# A Nanobody at the Helical Face of a Fibronectin/Fibrinogen-Binding Protein

A glutamate stood out on the target's surface, a negative charge on a helix in a site rich in tyrosines and amide side chains. The target was a fibronectin/fibrinogen-binding protein from Bacillales, possibly a single domain of it, and the binder was a nanobody. All structures here were modeled, so every effect on binding is a prediction and not a measurement.

Target sequence: MMRVANVNAFKQRANDLVRFVQQQLHKYQNKLAKLIEEYEQSKNKDTEQLYGELITANIYRIKQGDKEVTALNYYTNEEVVIPLNPTKSPSANAQYYYKQYNRMKTRERELQHQIQLTKDNIDYFSNNRTTITSYFCP

Starting nanobody: QVQLVESGGGLVQPGRSLRLSCAASGYDLSNNSVAWYRQAPGKQRELVASIFRRDITDYADSVKGRFTISRDNGKNTVYLQMNSLKPEDTAVYYCNVLIDGYWGQGTQVTVSS

The two are predicted to dock like this:
């Protein structure tokens, strides 16, 4: 034996490897879920771009101290209410929204990259588990 | 590296026309918002005209009907056609990419008899 005792030792080693791979898969799957949630939030960037444009197009009727402006959305023909920081000039309010758009656009690209890397790790450990299971744990 | 270059300024008599160009390199102006600003000596810089996505345009009241903003995506260039020029249009004119905050060096427009 090679024997029943040696088979059981191999089987226990295989079970330990499967457990380790399952722990890594769980880690990366949880990471992926968080990254996807953040990515969906970053898609709101189009609203920030629109608000910056509409403040710019209406800048002559906005005064520092205003808490909001109602403007026509040129793309949908619907009115929108845009929040303003009353302590900032109209141009500074437009710049705030442009900066938020740029921050969200950059974050979106970063998240796409990290999502792909995380998927690659999931694929790697999934293949390892399948190999171990097919060889040692039929 | 992004570069915006304004051109087409000069000295003209009242009632005449000028066409300003803003040519971009290192940055794609298509589907981006671009504006023309001007600054007269001793005055604050003011917004003159904007071109938004899908070529939606907006103008300051002082230039409506006289100025036209447009773009040629094939040349990566934004234009400001200035007709019926007045002495109060005298200023340095700047183009600006609204979203990214890029500015050109400016071109001088002087309207004088």
């Amino acid at each position: 034996m090679m024997r029943v005792a040696n088979v059981n030792a191999f089987k226990q080693r295989a079970n330990d490897l499967v457990r380790f791979v399952q722990q890594q898969l769980h880690k990366y799957q949880n990471k992926l879920a968080k990254l996807i949630e953040e990515y969906e939030q970053s898609k709101n960037k189009d609203t920030e771009q629109l608000y910056g444009e509409l403040i710019t197009a209406n800048i002559y009727r906005i005064k520092q101290g205003d808490k909001e402006v109602t403007a026509l959305n040129y793309y949908t023909n619907e009115e929108v209410v845009i929040p303003l920081n009353p302590t900032k000039s109209p141009s500074a309010n437009a710049q705030y929204y442009y900066k938020q758009y740029n921050r969200m656009k950059t974050r979106e690209r970063e998240l796409q990259h990290q999502i792909q890397l995380t998927k690659d790790n999931i694929d790697y450990f999934s293949n390892n588990r399948t190999t171990i299971t097919s060889y040692f744990c039929p | 590296q992004v570069q915006l270059v304004e051109s087409g300024g000069g000295l003209v008599q009242p009632g005449r026309s000028l066409r300003l160009s803003c040519a971009a390199s290192g940055y794609d102006l298509s589907n981006n918002s671009v504006a023309w600003y001007r600054q007269a000596p001793g005055k604050q810089r003011e917004l003159v005209a904007s071109i938004f996505r899908r070529d939606i345009t907006d103008y300051a009241d002082s230039v409506k009907g006289r100025f036209t903003i447009s773009r040629d995506n094939g040349k990566n260039t934004v234009y400001l056609q200035m007709n019926s020029l007045k002495p109060e249009d005298t200023a340095v004119y700047y183009c600006n990419v609204l979203i990214d905050g890029y500015w050109g060096q400016g071109t001088q427009v002087t309207v004088s008899s």

Numbering runs sequentially along each chain and follows no antibody scheme. In the starting model the glutamate, target E53, formed a salt bridge with binder R53 and a hydrogen bond with binder S33 in the CDR1 loop. CDR2 lay across target T56, A57, Y74 and Y75, CDR3 met target Y98, Y101 and N102, and the framework reached target Y60. Each candidate was made from the current lead, the best design so far, and compared with it.

## The loop contacts at target E53, Y74 and N102

The first candidate was S33Y/I56M/D100N. Binder S33 had hydrogen-bonded to target E53, I56 had rested on target Y74 and Y75, and D100 had hydrogen-bonded to target N102. Predicted binding was greatly reduced, and the starting design remained the current lead. No reliable bound arrangement emerged. A tyrosine in place of the small serine may have crowded the interface, but the replacements could not be judged separately.

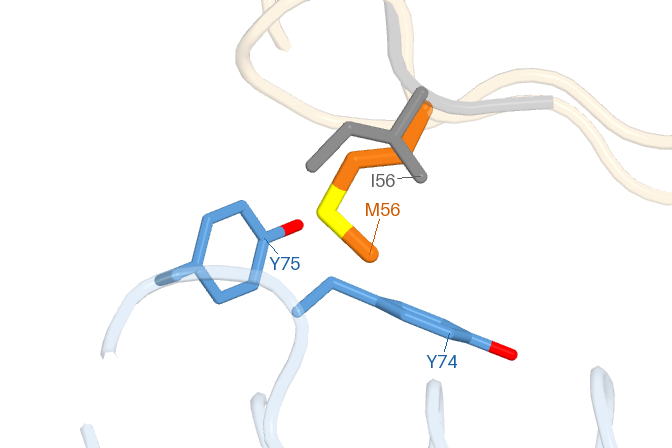
Binder I56M is laid onto the earlier design's pose, with the old side chain in gray, the new one in orange, and target Y74 and Y75 in blue. Each close-up shows one of several predicted models, with close polar atoms joined by dashes; the text counts only contacts that most of the models share.

I56Y/D100I/G101N altered the same contacts of binder I56 and D100, along with G101, which had no lasting partner. Predicted binding improved, and this candidate became the current lead. Binder Y56 lay against target Y74, N101 reached target Q95, and I100 made no stable contact. Binder R53 also gained a backbone hydrogen bond to target Y75. The new contacts plausibly outweighed those given up, although no single replacement could take the credit.

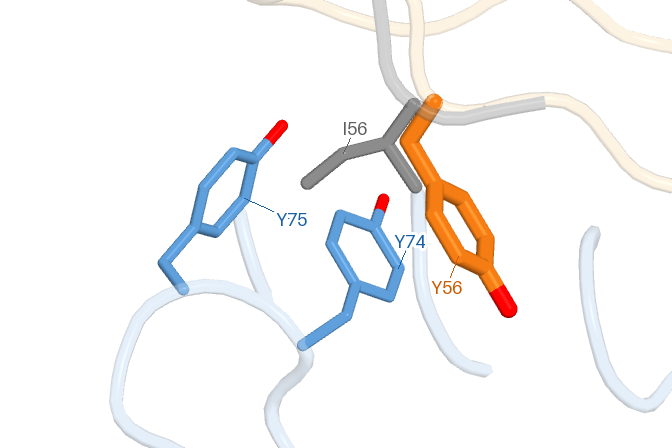
Binder I56Y is shown with target Y74 and Y75.

## The surface from target Q49 to Y75

S50N enlarged a CDR2 serine that had only grazed target T56. The replacement reduced predicted binding and was dropped. The complex could not be modeled with confidence, so a shortage of room for the amide remained a conjecture.

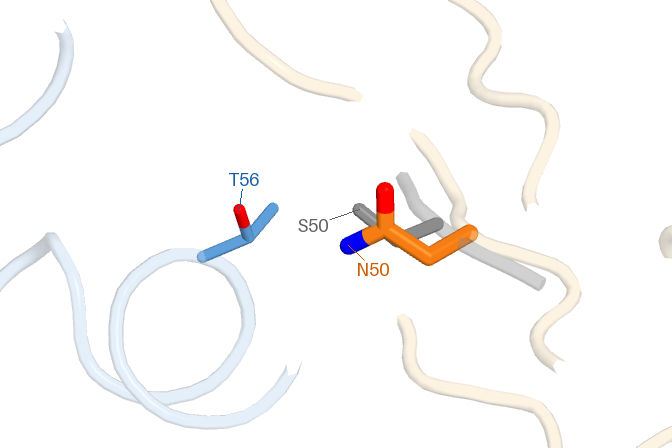
Binder S50N is shown beside target T56.

F52L/R53F/I99F changed three well-connected binder residues. F52 had covered target E53, T56, A57 and Y74. R53 had paired with target E53 while touching target Q49 and Y75, and I99 had lain against target Q49, Y98 and Y101, with a backbone hydrogen bond to target N102. A large reduction in predicted binding followed, with no dependable placement of the nanobody. Phenylalanine could not have kept the salt bridge, which was one likely cost among several.

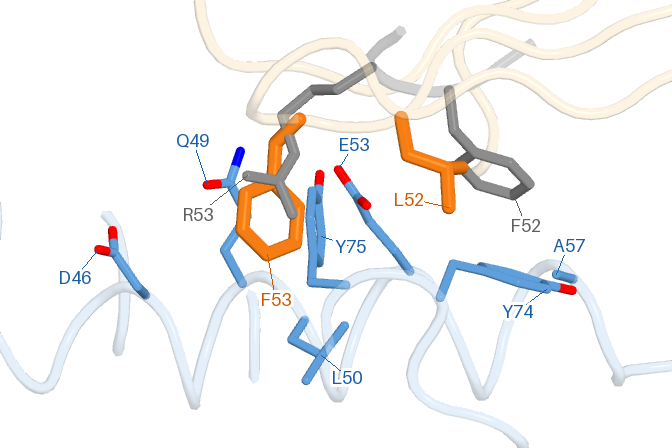
Binder R53F and F52L appear among target D46, Q49, L50, E53, A57, Y74 and Y75.

In R54L, leucine replaced a binder arginine that had leaned on target Y75. Predicted binding was reduced, so arginine stayed. Leucine still touched the same tyrosine, and the contacts therefore did not explain the loss. A positive charge may have suited the aromatic ring or the surrounding water better.

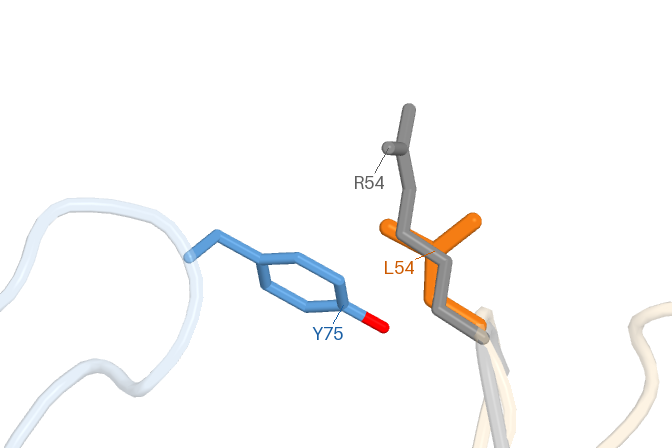
Binder R54L is drawn against target Y75.

## The patches around target Y98, A57 and Y74

I99Y put an aromatic ring where the binder's isoleucine had met target Q49, Y98, Y101 and N102. This sharply reduced predicted binding, and the current lead stood. No convincing complex was obtained. Although tyrosines often pack well together, the space beside the target's rings may have been too narrow for another broad, rigid group.

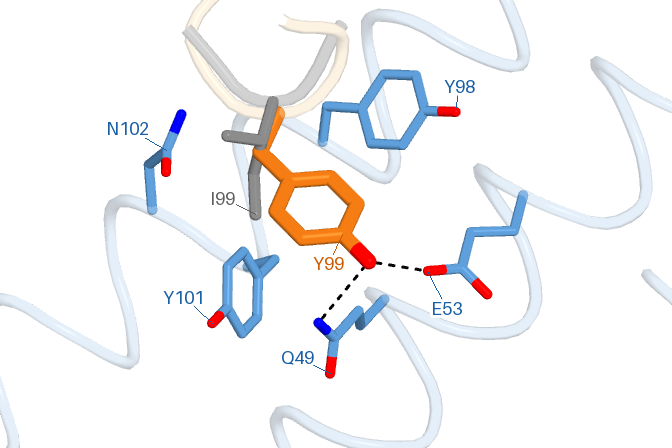
Binder I99Y is shown with target Q49, E53, Y98, Y101 and N102.

D58L exchanged a CDR2 aspartate, which had sat against target A57, for a hydrophobic residue. Predicted binding was much reduced, and the model gave no trustworthy pose. Leucine beside alanine can make a good nonpolar contact, but this position seemed to need something smaller or more polar.

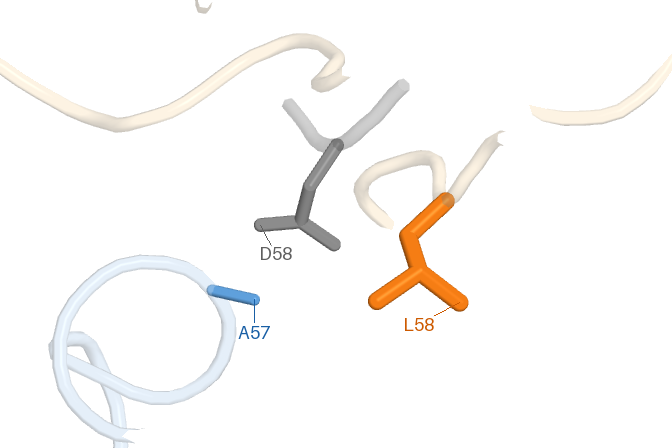
Binder D58L appears next to target A57.

R53D/D58W/L98F replaced the binder arginine paired with target E53, the aspartate on target A57, and a leucine that had touched target Y98 and made a backbone hydrogen bond to target Q95. Here predicted binding was greatly reduced, and none of the replacements was kept. The bound geometry was uncertain. An aspartate facing the target's glutamate could have been repelled, and either new ring could have clashed.

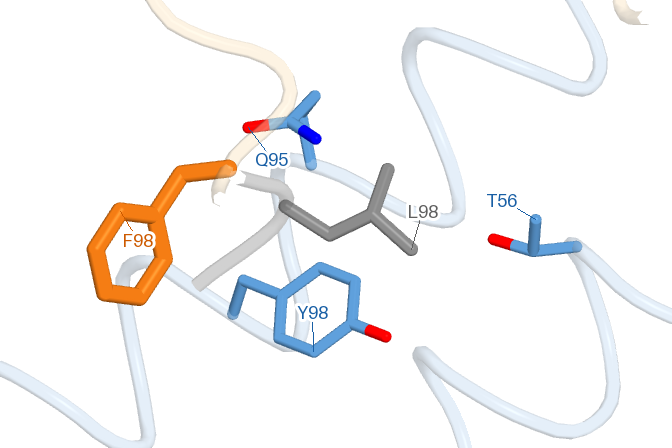
Binder L98F is laid onto the earlier design's pose near target T56, Q95 and Y98.

Y56Q removed the binder ring that had rested on target Y74. With glutamine, predicted binding was reduced, and tyrosine was retained. The new side chain still reached target Y74, but binder L98 lost its backbone hydrogen bond to target Q95. The ring probably offered a better packing surface and may have helped to seat the nanobody as a whole.

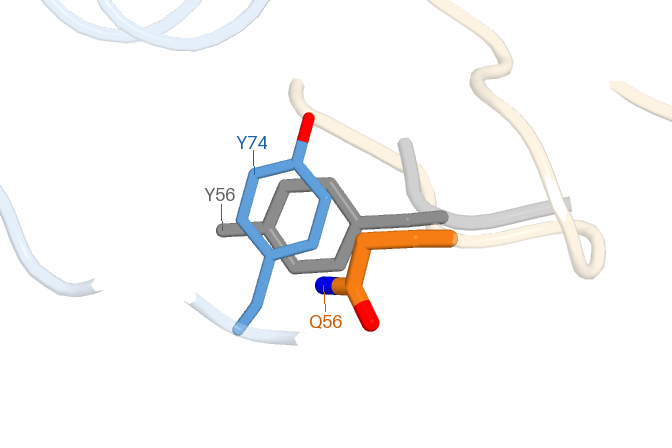
Binder Y56Q is shown beside target Y74.

F52I/L98V/I99L traded hydrophobic residues for others of different shape. Binder F52 had spanned target E53, T56, A57 and Y74, while binder L98 and I99 had shared target Y98. Predicted binding was strongly reduced, and the nanobody found no well-defined position. Hydrophobic character alone was apparently insufficient at one or more of these sites.

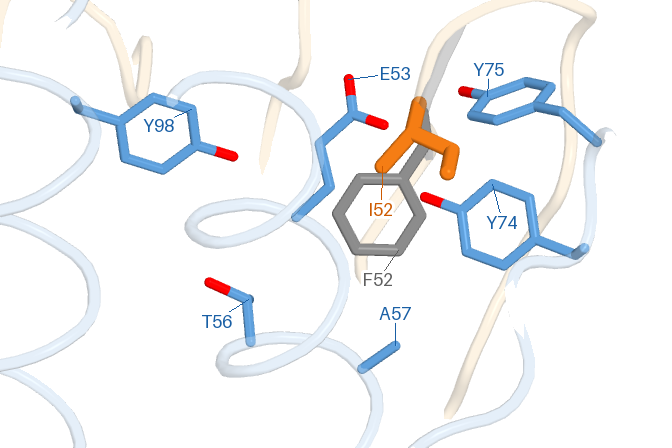
Binder F52I is laid onto the earlier design's pose among target E53, T56, A57, Y74, Y75 and Y98.

## CDR1 and the contact with target Q95

N31T/S33A/N101G involved binder N31, which had no consistent partner, S33, which had hydrogen-bonded to target E53, and N101, which had touched target Q95. The combination greatly reduced predicted binding and was discarded. Without a credible complex, the cause could not be traced. Alanine lacked the hydroxyl, glycine lacked a side chain, and the branched threonine might have altered CDR1.

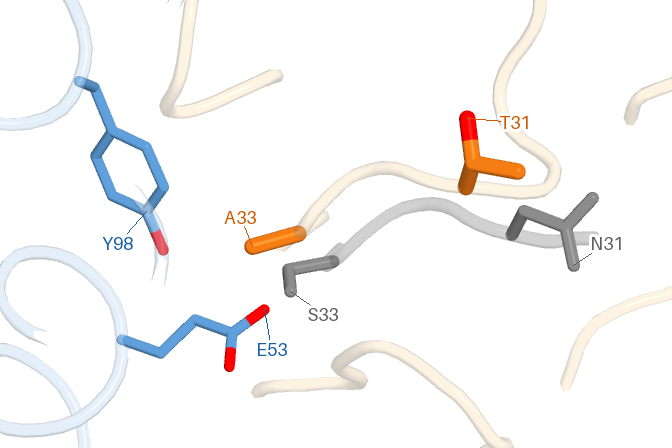
Binder S33A and N31T are shown with target E53 and Y98.

S33A was then made alone, deleting the binder hydroxyl that had bonded to target E53. Predicted binding was essentially unchanged, and the current lead kept its serine. Alanine merely brushed target Y98. The hydrogen bond thus appeared dispensable, and the preceding loss more likely came from N31T, N101G or the combination.

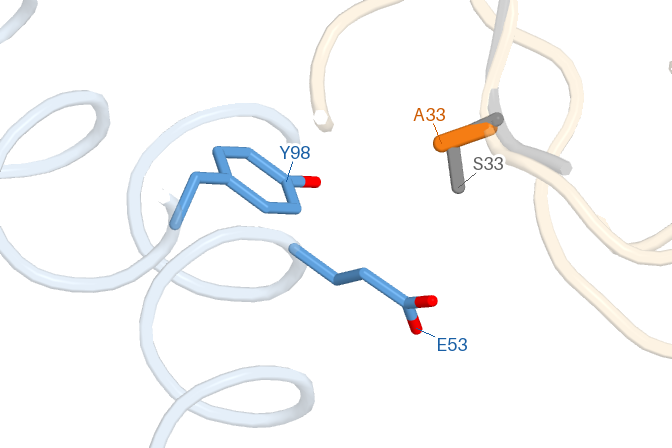
Binder S33A is drawn near target E53 and Y98.

N101Y placed a large ring at the CDR3 position where asparagine had met target Q95. The result was a large reduction in predicted binding, and asparagine stayed. No clear binding mode was found, perhaps because the ring was too bulky for this part of the interface.

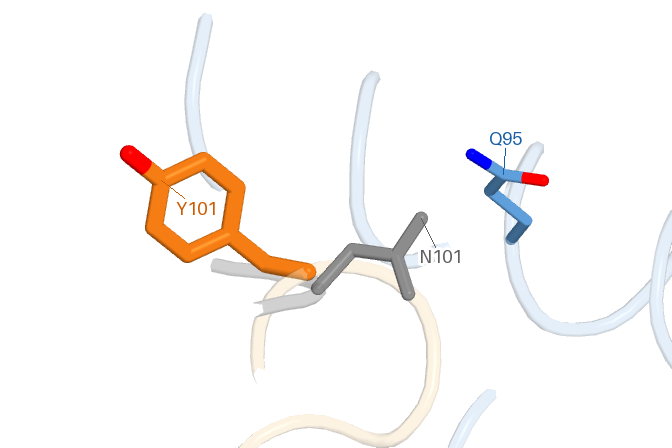
Binder N101Y appears beside target Q95.

## The helical surfaces at target A57, Y98 and Q95

D58S shortened the binder aspartate lying on target A57 and removed its charge. Predicted binding was improved, and the replacement entered the current lead. Serine preserved the packing and added a hydrogen bond to the backbone of target A57. A small hydroxyl-bearing side chain could probably approach the main chain closely, whereas leucine had offered bulk with no such bonding group.

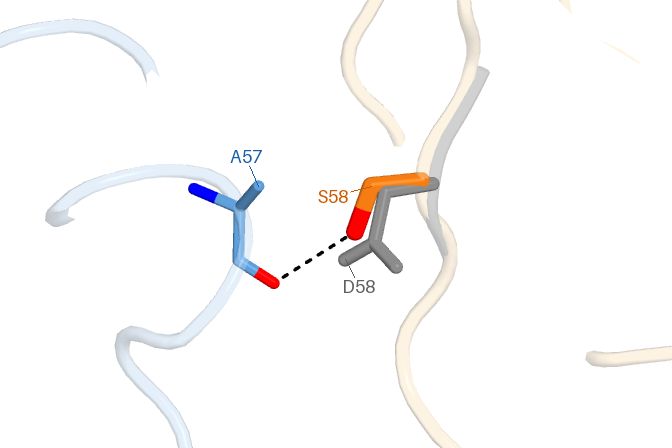
Binder D58S is shown with target A57.

I99E introduced a negative charge where the binder's isoleucine, in the current lead, had lain against target Y98 and Y101 and made a backbone hydrogen bond to target N102. Predicted binding improved greatly, making this candidate the current lead. Glutamate stayed against both tyrosines and hydrogen-bonded to target Q49, while the bond to target N102 was no longer seen. CDR1 changed partners too: binder N31 gained a backbone hydrogen bond to target Q49, and binder S33 gave up its bond to target E53 to touch and hydrogen-bond with target Y98.

The slender, flexible glutamate probably supplied packing through its methylene groups and a polar contact through its tip, a fit that tyrosine's ring could not match. Its carboxylate came close to the like charge of target E53, but the gains apparently outweighed any repulsion.

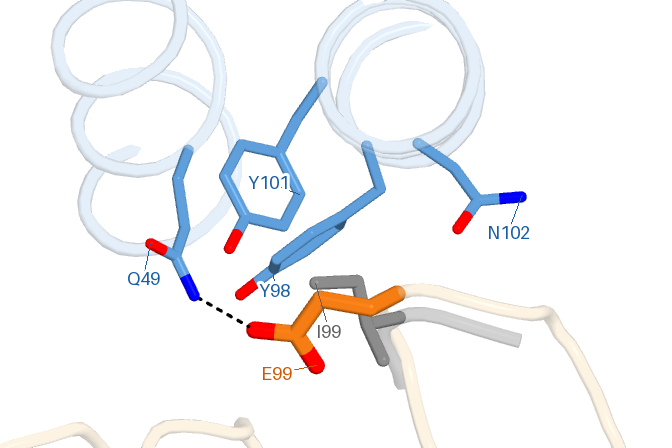
Binder I99E appears among target Q49, Y98, Y101 and N102.

N101D turned the binder amide touching target Q95 into a carboxylate of similar size. This left predicted binding about the same, and it was not adopted. Aspartate maintained the contact, suggesting that a negative charge mattered little here.

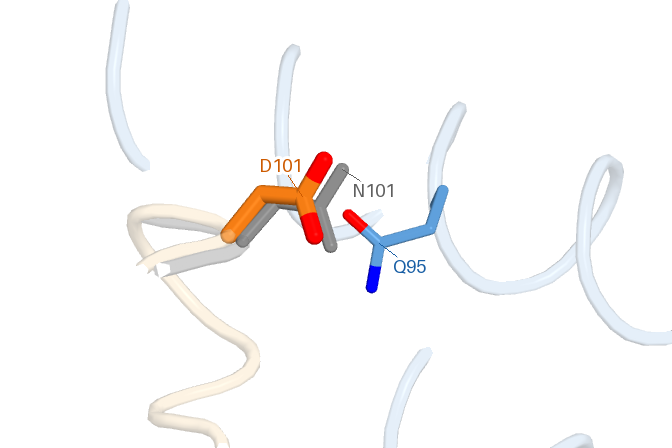
Binder N101D is drawn beside target Q95.

N101Q lengthened the same binder asparagine on target Q95 by a methylene group. Predicted binding was effectively unchanged, so asparagine remained. Glutamine also rested on target Q95. The position seemed to accept modest polar side chains interchangeably, though it had not accepted tyrosine.

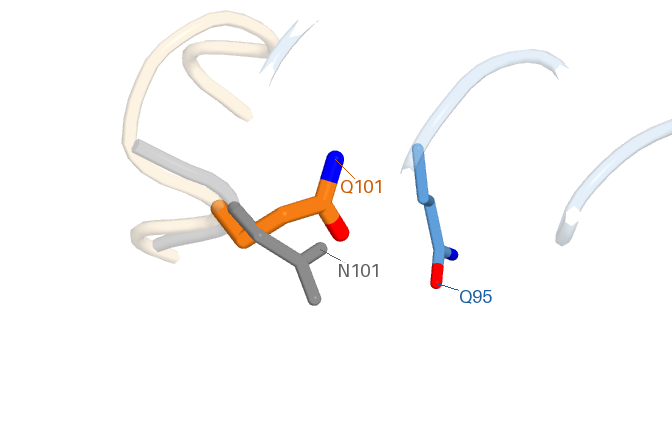
Binder N101Q is shown next to target Q95.

## The interface as a whole

The best design carried I56Y/D58S/I99E/D100I/G101N. Its predicted binding was greatly improved over that of the starting nanobody, and its interface was modeled with confidence.

Final nanobody: QVQLVESGGGLVQPGRSLRLSCAASGYDLSNNSVAWYRQAPGKQRELVASIFRRDYTSYADSVKGRFTISRDNGKNTVYLQMNSLKPEDTAVYYCNVLEINYWGQGTQVTVSS

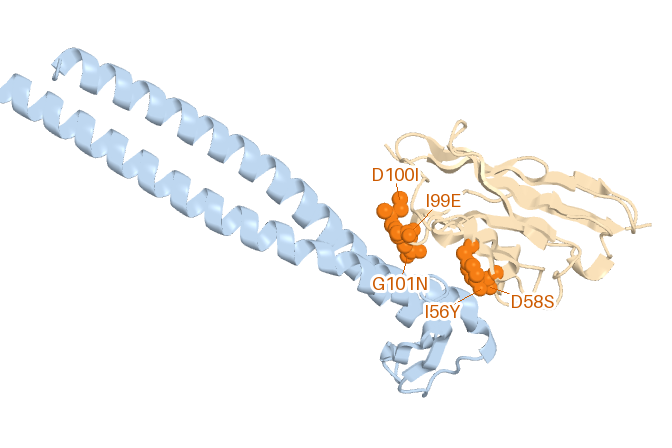
The whole final complex is shown with the target in pale blue, the binder in pale orange, and the side chains that differ from the start as orange spheres.

In CDR2, the predictions favored an aromatic F52 over target E53, T56, A57 and Y74, and a positive R53 paired with target E53. The case for both rested on contacts and combined replacements, as did the case for binder L98 on target Y98. Single replacements supported arginine at binder position 54 against target Y75, tyrosine at 56 against target Y74, and a small hydrogen-bonding serine at 58 against target A57.

In CDR3, the clearest predicted preference was for glutamate at binder position 99, lying along target Y98 and Y101 and reaching target Q49. Asparagine, aspartate or glutamine served at binder position 101. In CDR1, serine and alanine were comparable at position 33, though only tested before the serine changed partners. Framework residues L47 and A60 met target Y60 and were never varied.

The predictions disfavored tyrosine at binder positions 99 and 101, leucine at 54 and 58, asparagine at 50 and glutamine at 56, as well as every combination that removed binder F52 or R53. Overall they favored a binder that kept its aromatic and arginine contacts in CDR2 and met the target's helices with small or flexible polar side chains.